Researcher: How does a nanobody grip a surface where hydrophobic strand residues lie beside loops carrying both positive and negative charges? The target is a domain of collagen XXI (UniProt Q96P44).

Target sequence: GFDILLGLDVNKKVKKRIQLSPKKIKGYEVTSKVDLSELTSNVFPEGLPPSYVFVSTQRFKVKKIWDLWRILTIDGRPQIAVTLNGVDKILLFTTTSVINGSQVVTFANPQVKTLFDEGWHQIRLLVTEQDVTLYIDDQQIENKPLHPVLGILINGQTQIGKYSGKEETVQFDVQKLRIYCDP

Starting nanobody: EVQLVESGGGVVQPGGSLRLSCAASGFTFSDYRLYWYRQAAGIERELIASIYSGGSTYYVDSVKGRFTISRDNSENTMYLQMNSLRAEDTGLYYCARVEYTYTSGTYTYFDYWGQGTLVTVSS

The two are predicted to dock like this:
């Protein structure tokens, strides 16, 4: 598996820590002045397989549209993105597509709104060649079909915590952000 | 309003050097990734270099080792230092800012371009 927080050197870039319980670590308090970006070739040197699991644990107060995780092409276009739309309180998953180069899957089930209650939540996306399934806090929320995917280009950047379409860092707290390939 | 203005183009002999500038206004410069593209006659614009807001750079193979992109966020200016110029580097050089937004279930892209500055490499 891949630890995206380690791959982006979050432990070096983010100084503020969050105590999760009296005796346990610990997330990172990400401020707007930190740049959590890395060359995709350094984080995913062989790209991503068509099937994988994305897992993150975060809390945030942001009410705008932002990308929790994204992999951009060299010219700055999203190939993969997990987007939290605070305006509509929905989650979007962007991935590659043979049909139009990319595709966006919208998770608008009312249970998705719980992500926006300013509390800690785990997001899990189980991505297969045929579909993607969203879990929130270990409960299956929704399964949606995918068109066949392409591989990713690794010559751009992998980023976490950015406003959609911008390089500005979102203020949020994170304790886990991982990819599991072929679990 | 977003404005990008290129300067520094000119005529130079093979092996020579030029430094291009891109002066930006109308947006928070440090929030955006910036690009240099070039366009030879009769050919579509091609990306040649990019620089991210944190300073990371990318170059296409044909210019790697010869061109250096940089930015000065305090002056709202991006630069392209071009060394060891070749005839095939002749063209119109553009700086660009790409923006995108999510609407109606898809991404919409906005490309902001300067008017370009001409580089001619000839003996």
């Amino acid at each position: 598996g891949f630890d995206i927080l380690l791959g982006l050197d979050v432990n070096k870039k983010v100084k503020k820590r969050i105590q999760l319980s009296p005796k346990k670590i610990k997330g990172y308090e990400v401020t707007s002045k930190v740049d959590l970006s890395e060359l995709t070739s350094n984080v995913f040197p062989e790209g991503l397989p068509p099937s994988y699991v994305f897992v993150s644990t975060q809390r945030f107060k942001v009410k705008k549209i932002w990308d929790l995780w994204r992999i951009l092409t060299i010219d700055g276009r999203p190939q993969i993105a997990v987007t939290l739309n605070g305006v509509d309180k929905i989650l979007l998953f962007t991935t590659t597509s043979v049909i139009n180069g990319s595709q966006v899957v919208t998770f608008a089930n009312p249970q998705v709104k719980t992500l926006f209650d300013e509390g800690w939540h785990q997001i899990r996306l189980l991505v297969t060649e045929q579909d993607v399934t969203l879990y929130i806090d270990d409960q299956q929320i929704e399964n949606k079909p995918l068109h066949p995917v392409l591989g990713i280009l690794i010559n751009g950047q992998t980023q976490i915590g950015k406003y959609s379409g911008k390089e500005e860092t979102v203020q949020f707290d994170v304790q886990k952000l991982r990819i599991y390939c072929d679990p | 309003e977003v404005q990008l203005v290129e300067s520094g183009g000119g005529v130079v002999q093979p092996g020579g050097s030029l430094r291009l500038s891109c002066a930006a206004s109308g947006f928070t410069f440090s929030d955006y990734r910036l690009y240099w593209y070039r366009q030879a006659a009769g050919i579509e614009r091609e990306l040649i270099a990019s620089i991210y807001s944190g300073g990371s750079t990318y170059y296409v193979d044909s210019v790697k080792g010869r061109f250096t992109i940089s930015r000065d966020n305090s002056e709202n200016t991006m630069y392209l230092q071009m060394n060891s110029l070749r005839a095939e580097d002749t063209g119109l050089y553009y700086c660009a800012r790409v923006e995108y937004t999510y609407t109606s279930g898809t991404y919409t892209y906005f490309d902001y371009w300067g008017q370009g500055t001409l580089v001619t490499v000839s003996s």

Modeller: It has to cover nonpolar patches while finding partners for the polar groups it buries. All structures and binding effects here are computed, with nothing measured in an assay.

Researcher: The first trial is Y100W in the binder's CDR3. The starting design has no reliable pose, so the tyrosine's contacts are unknown. Does the binder become less sticky?

Modeller: No, it is predicted to do equally poorly. The larger ring yields no trustworthy pose either, and Y100 stays.

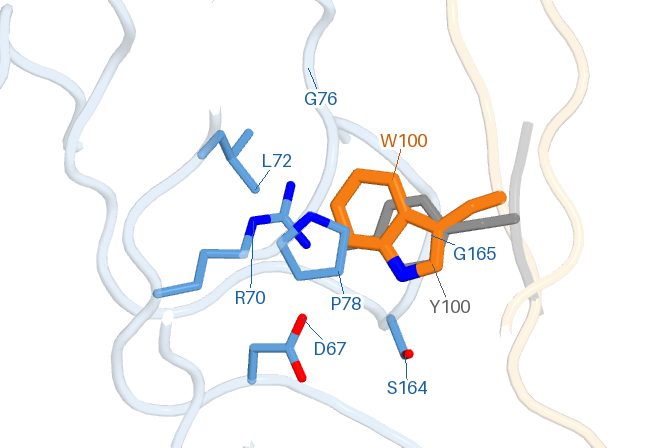
Y100W near target D67, R70 and P78, with the old side chain gray, the new one orange and target residues blue. In every panel, a dashed line is a polar contact in that particular model; the text counts only contacts that most of the models share.

Researcher: Is R33Y in CDR1, again with no known contacts, likely to gain or lose affinity?

Modeller: Likely neither. The modelled placement remains uncertain, so the starting design stands.

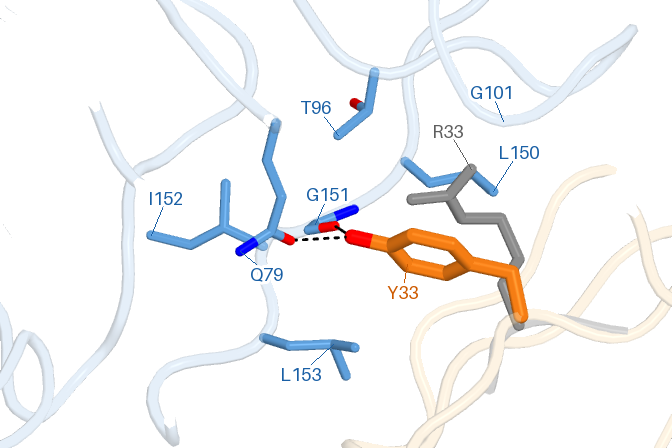
R33Y near target Q79, T96 and I152, with the old binder laid onto the new pose.

Researcher: Y58 in CDR2 also has no assignable partners. Does Y58N leave binding unchanged?

Modeller: No, predicted binding goes up, making this the best design so far. A credible pose appears, with N58 against target I74 and hydrogen bonded to Q157 and the backbone of N155. The compact amide may suit that polar edge in this design, though there is no earlier pose to compare.

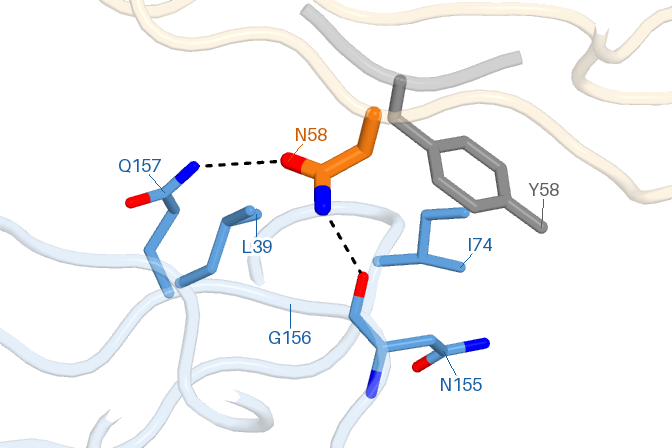
Y58N beside target I74, N155 and Q157.

Researcher: N58T replaces that amide, while Y107F alters a CDR3 tyrosine that rests on target P78, T94 and V104 and hydrogen bonds to T94. Does the pair bind better?

Modeller: No, it is predicted to bind worse and is dropped. The pose becomes uncertain again. Threonine has less reach and phenylalanine lacks the hydroxyl, so lost hydrogen bonds at either position could be responsible.

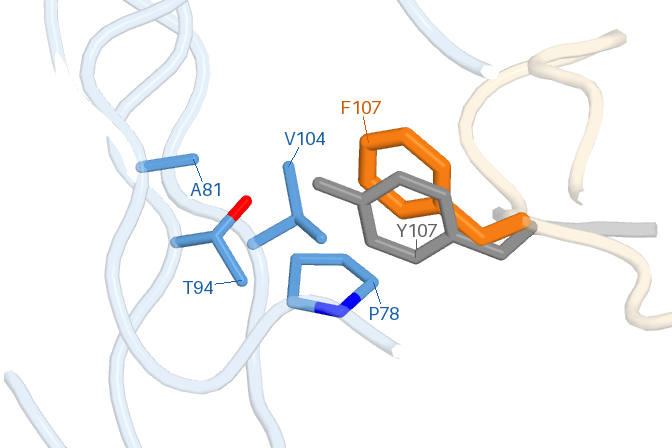
Y107F beside target P78, T94 and V104.

Researcher: Next come R33A, S104G and G105S. Binder R33 forms a salt bridge with target E167 but sits near the positive R70, while the two CDR3 residues make no steady contact. Is the binder less sticky?

Modeller: No, it becomes far stickier in the prediction, and all three are kept. A33 still lies against target E167, and binder S105 grazes target V104. Binder Y32 now meets target K166, and binder D111 pairs with target R77. Relieved repulsion or altered loop flexibility may help, but their shares cannot be separated.

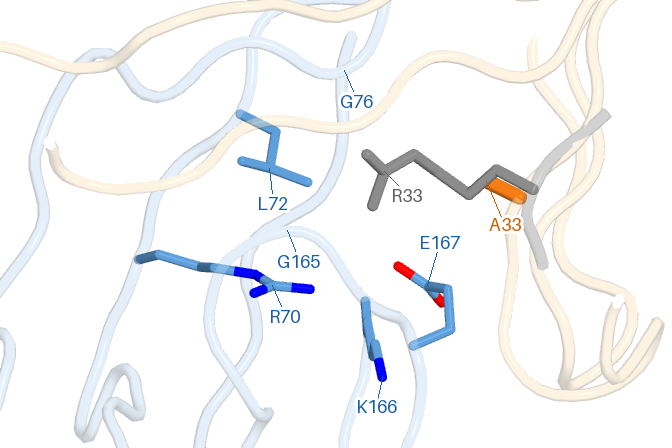
R33A near target R70, K166 and E167.

Researcher: Assess D31S with G54S. In CDR1, D31 shares a backbone hydrogen bond with target E167, near the acidic E168. In CDR2, the G54 backbone bonds to target D35.

Modeller: The pair probably loses predicted affinity and is set aside. S31 keeps the backbone bond and touches E168, and S54 bonds to D35. Among other shifts, binder Y52 leaves target E167 and binder N58 loses its bond to target Q157, which might outweigh the gains.

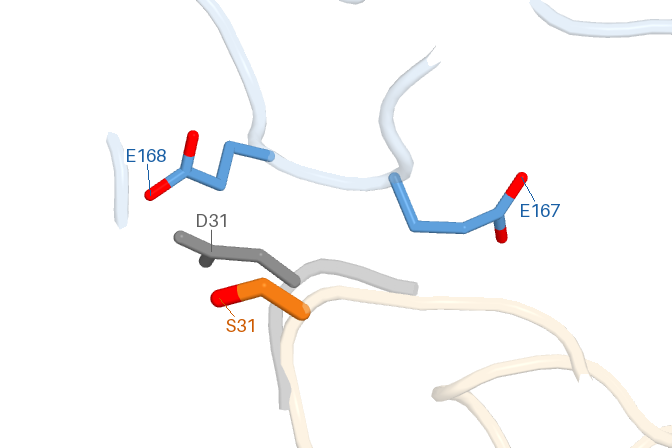
D31S beside target E167 and E168.

Researcher: Does D31N alone, replacing the same aspartate beside target E167 and E168, leave binding unchanged?

Modeller: Yes, predicted binding is about the same, so D31 stays. N31 keeps the backbone bond and adds a hydrogen bond to E168, but binder N58 loses its bond to target N155. Gains and losses across the interface may cancel.

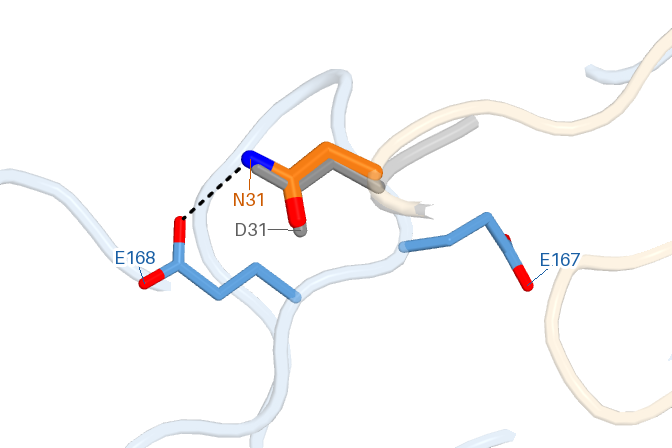
D31N beside target E167 and E168.

Researcher: Now D31S comes with Y109T, which replaces a CDR3 ring lying against target R77. Does that bind better?

Modeller: Yes, predicted binding rises slightly, and both carry forward. S31 retains the backbone bond to target E167, while T109 touches R77 and also hydrogen bonds to it. That bond, or removing a negative charge near target E168, could explain the small gain.

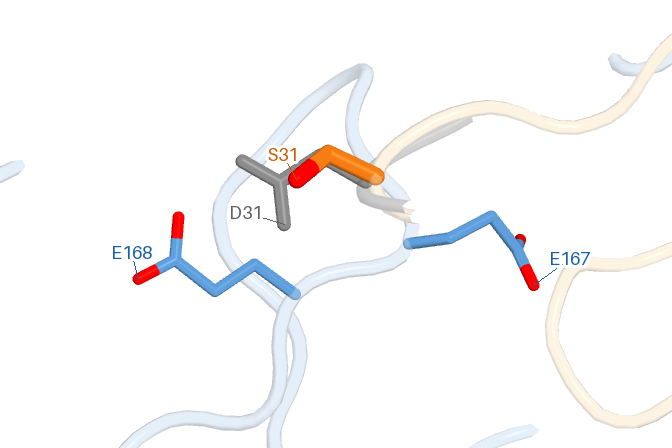
D31S with target E167 and E168.

Researcher: Binder G54 now only brushes target D35. With G54S alone, is the binder less sticky?

Modeller: No, it is modelled as about equally sticky, and glycine stays. Serine hydrogen bonds to D35, but binder N58 again loses its bond to target Q157, perhaps an even trade.

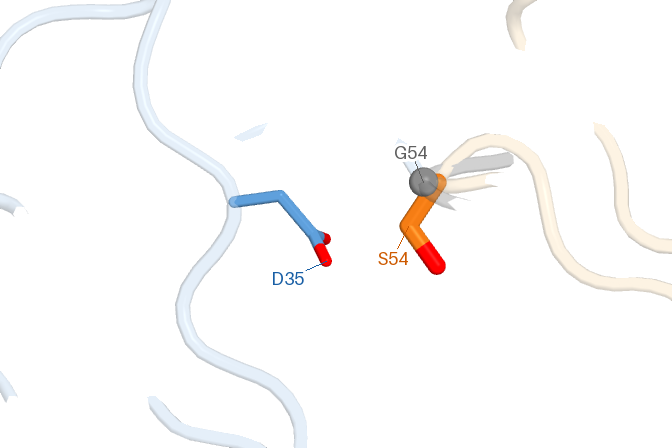
G54S beside target D35.

Researcher: Binder Y100 hydrogen bonds to target D67 and R70 and nestles against P78, S164 and G165. Is Y100T likely to gain or lose affinity?

Modeller: It is predicted to lose a great deal and is discarded. Threonine keeps only the P78 contact, and binder Y102 loses its hold on target T83 and T94. A short side chain apparently cannot fill this space and deliver a hydroxyl to the charged pair.

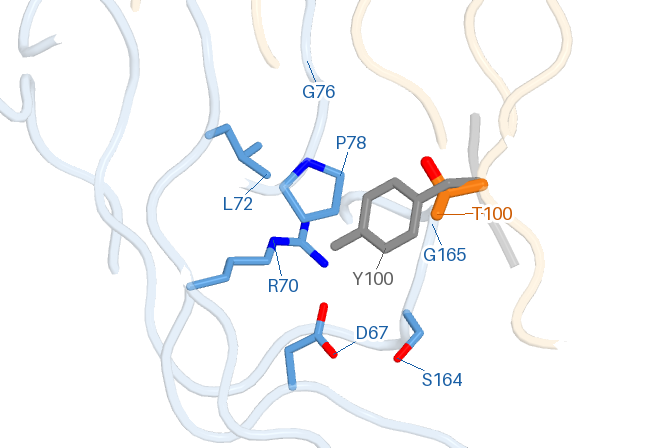
Y100T among target D67, R70, P78, S164 and G165.

Researcher: Take S50A, V98K and S105G. In CDR2, S50 bonds to the backbone of target I74. In CDR3, V98 skims target D75 and G165, and S105 skims target V104 and T106. Is binding unchanged?

Modeller: No, computed binding goes up, and this becomes the best design so far. K98 forms a salt bridge with target D75, although it also lies against the positive R77. A50 and G105 make only light contact. Binder Y35 and Y37 gain hydrogen bonds to target D75, and binder Y52 gains one to target I74. The network around D75 is a plausible cause, but no mutation is isolated.

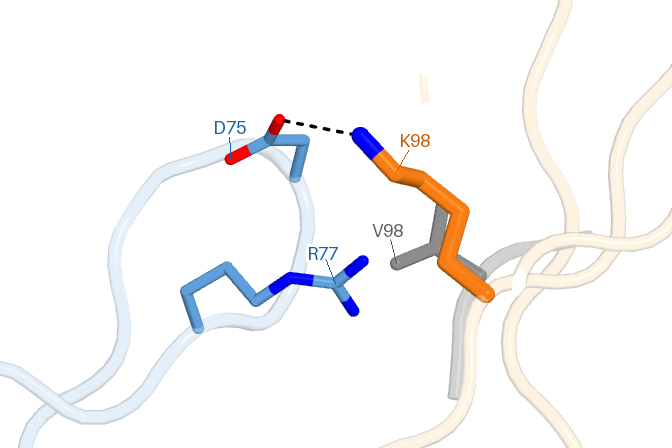
V98K beside target D75 and R77.

Researcher: In this new setting, binder G54 still just brushes target D35. Does G54S improve binding?

Modeller: No, predicted binding stays about the same, and it is not kept. Serine only grazes target D35, Q157 and E167, seemingly too lightly to matter.

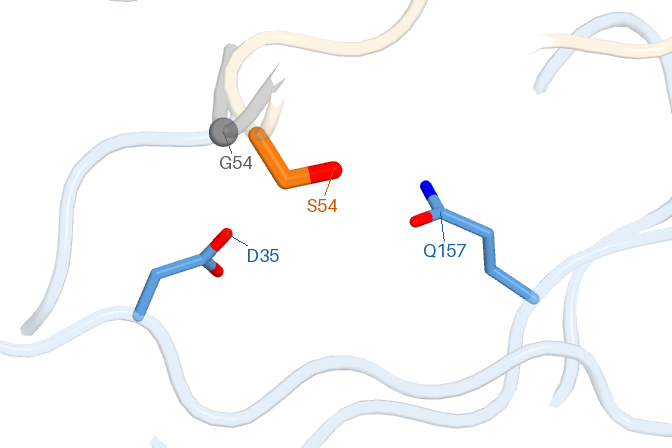
G54S near target D35 and Q157.

Researcher: S56 in CDR2 hardly reaches target Q157. Does S56H make the binder less sticky?

Modeller: No, it is expected to be about as sticky, so S56 remains. Histidine settles against target L39, but binder Y35 and G104 lose hydrogen bonds, possibly offsetting that contact.

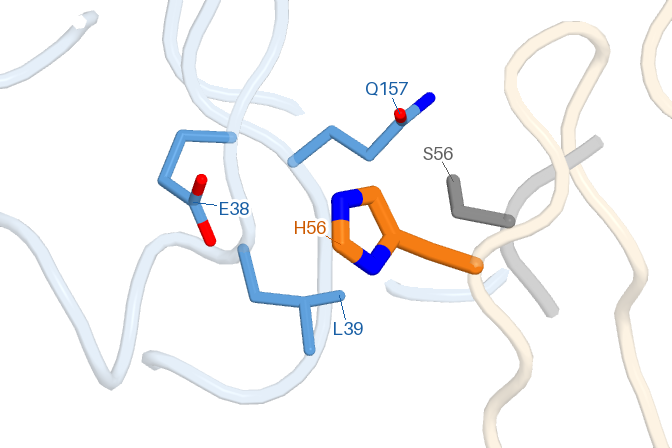
S56H near target E38, L39 and Q157.

Researcher: Assess Y35N with Y59N. In CDR1, Y35 lies against target D75 and bonds to its backbone. In CDR2, Y59 has only glancing contact with target I74.

Modeller: Predicted affinity falls sharply, and both tyrosines stay. N35 touches D75 without the hydrogen bond, N59 still grazes I74, and binder A33 and K98 lose packing contacts. The change at position 35 looks the likelier cause, though Y59N may contribute.

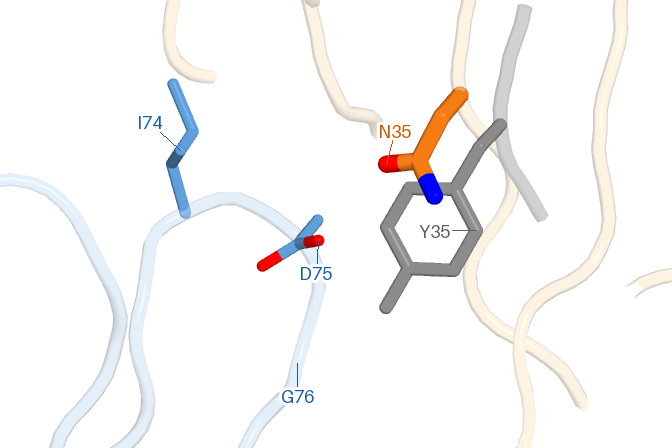
Y35N beside target I74, D75 and G76.

Researcher: G54S now comes with N58Y. Binder G54 brushes target D35, while N58 touches target I74 and bonds to the N155 backbone. Is binding unchanged?

Modeller: Yes, roughly unchanged in the prediction, and neither is adopted. Y58 rests on target I74 and N155, and S54 bonds to target D35 and Q157. Asparagine's earlier advantage thus seems to depend on context: the other contacts may now hold the pose, or S54 may compensate.

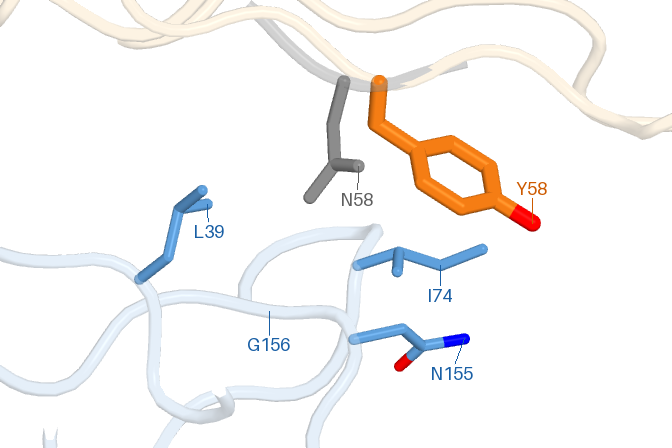
N58Y near target L39, I74 and N155.

Researcher: Which design is best overall?

Modeller: The one carrying D31S, R33A, S50A, Y58N, V98K, S104G and Y109T. It is predicted to bind far better than the start, with a confidently modelled interface.

Final sequence: EVQLVESGGGVVQPGGSLRLSCAASGFTFSSYALYWYRQAAGIERELIAAIYSGGSTNYVDSVKGRFTISRDNSENTMYLQMNSLRAEDTGLYYCARKEYTYTGGTYTTFDYWGQGTLVTVSS

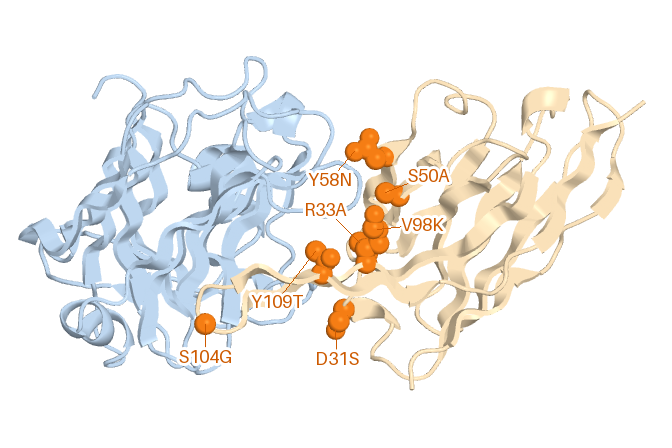
The whole final complex, with the target pale blue, the binder pale orange and side chains that differ from the start as orange spheres.

Researcher: What does this target want from a binder?

Modeller: The predictions favor CDR3 tyrosines that combine packing with hydrogen bonding. Y100 reaches target D67 and R70, Y102 covers target I65, L92 and V104 while bonding to T94, and Y107 lies on target P78.

They also favor complementary partners for the target's charged loop: binder K98, Y35 and Y37 around D75, and binder D111 and T109 at R77. Small, uncharged residues at binder positions 31 and 33 suit the area around target E167, although those gains come in combination with other mutations. Asparagine at binder position 58 helps establish the pose but later appears replaceable.

Avoid shortening Y100, or Y35 and Y59 together, and expect little from extra contacts at binder positions 54 and 56.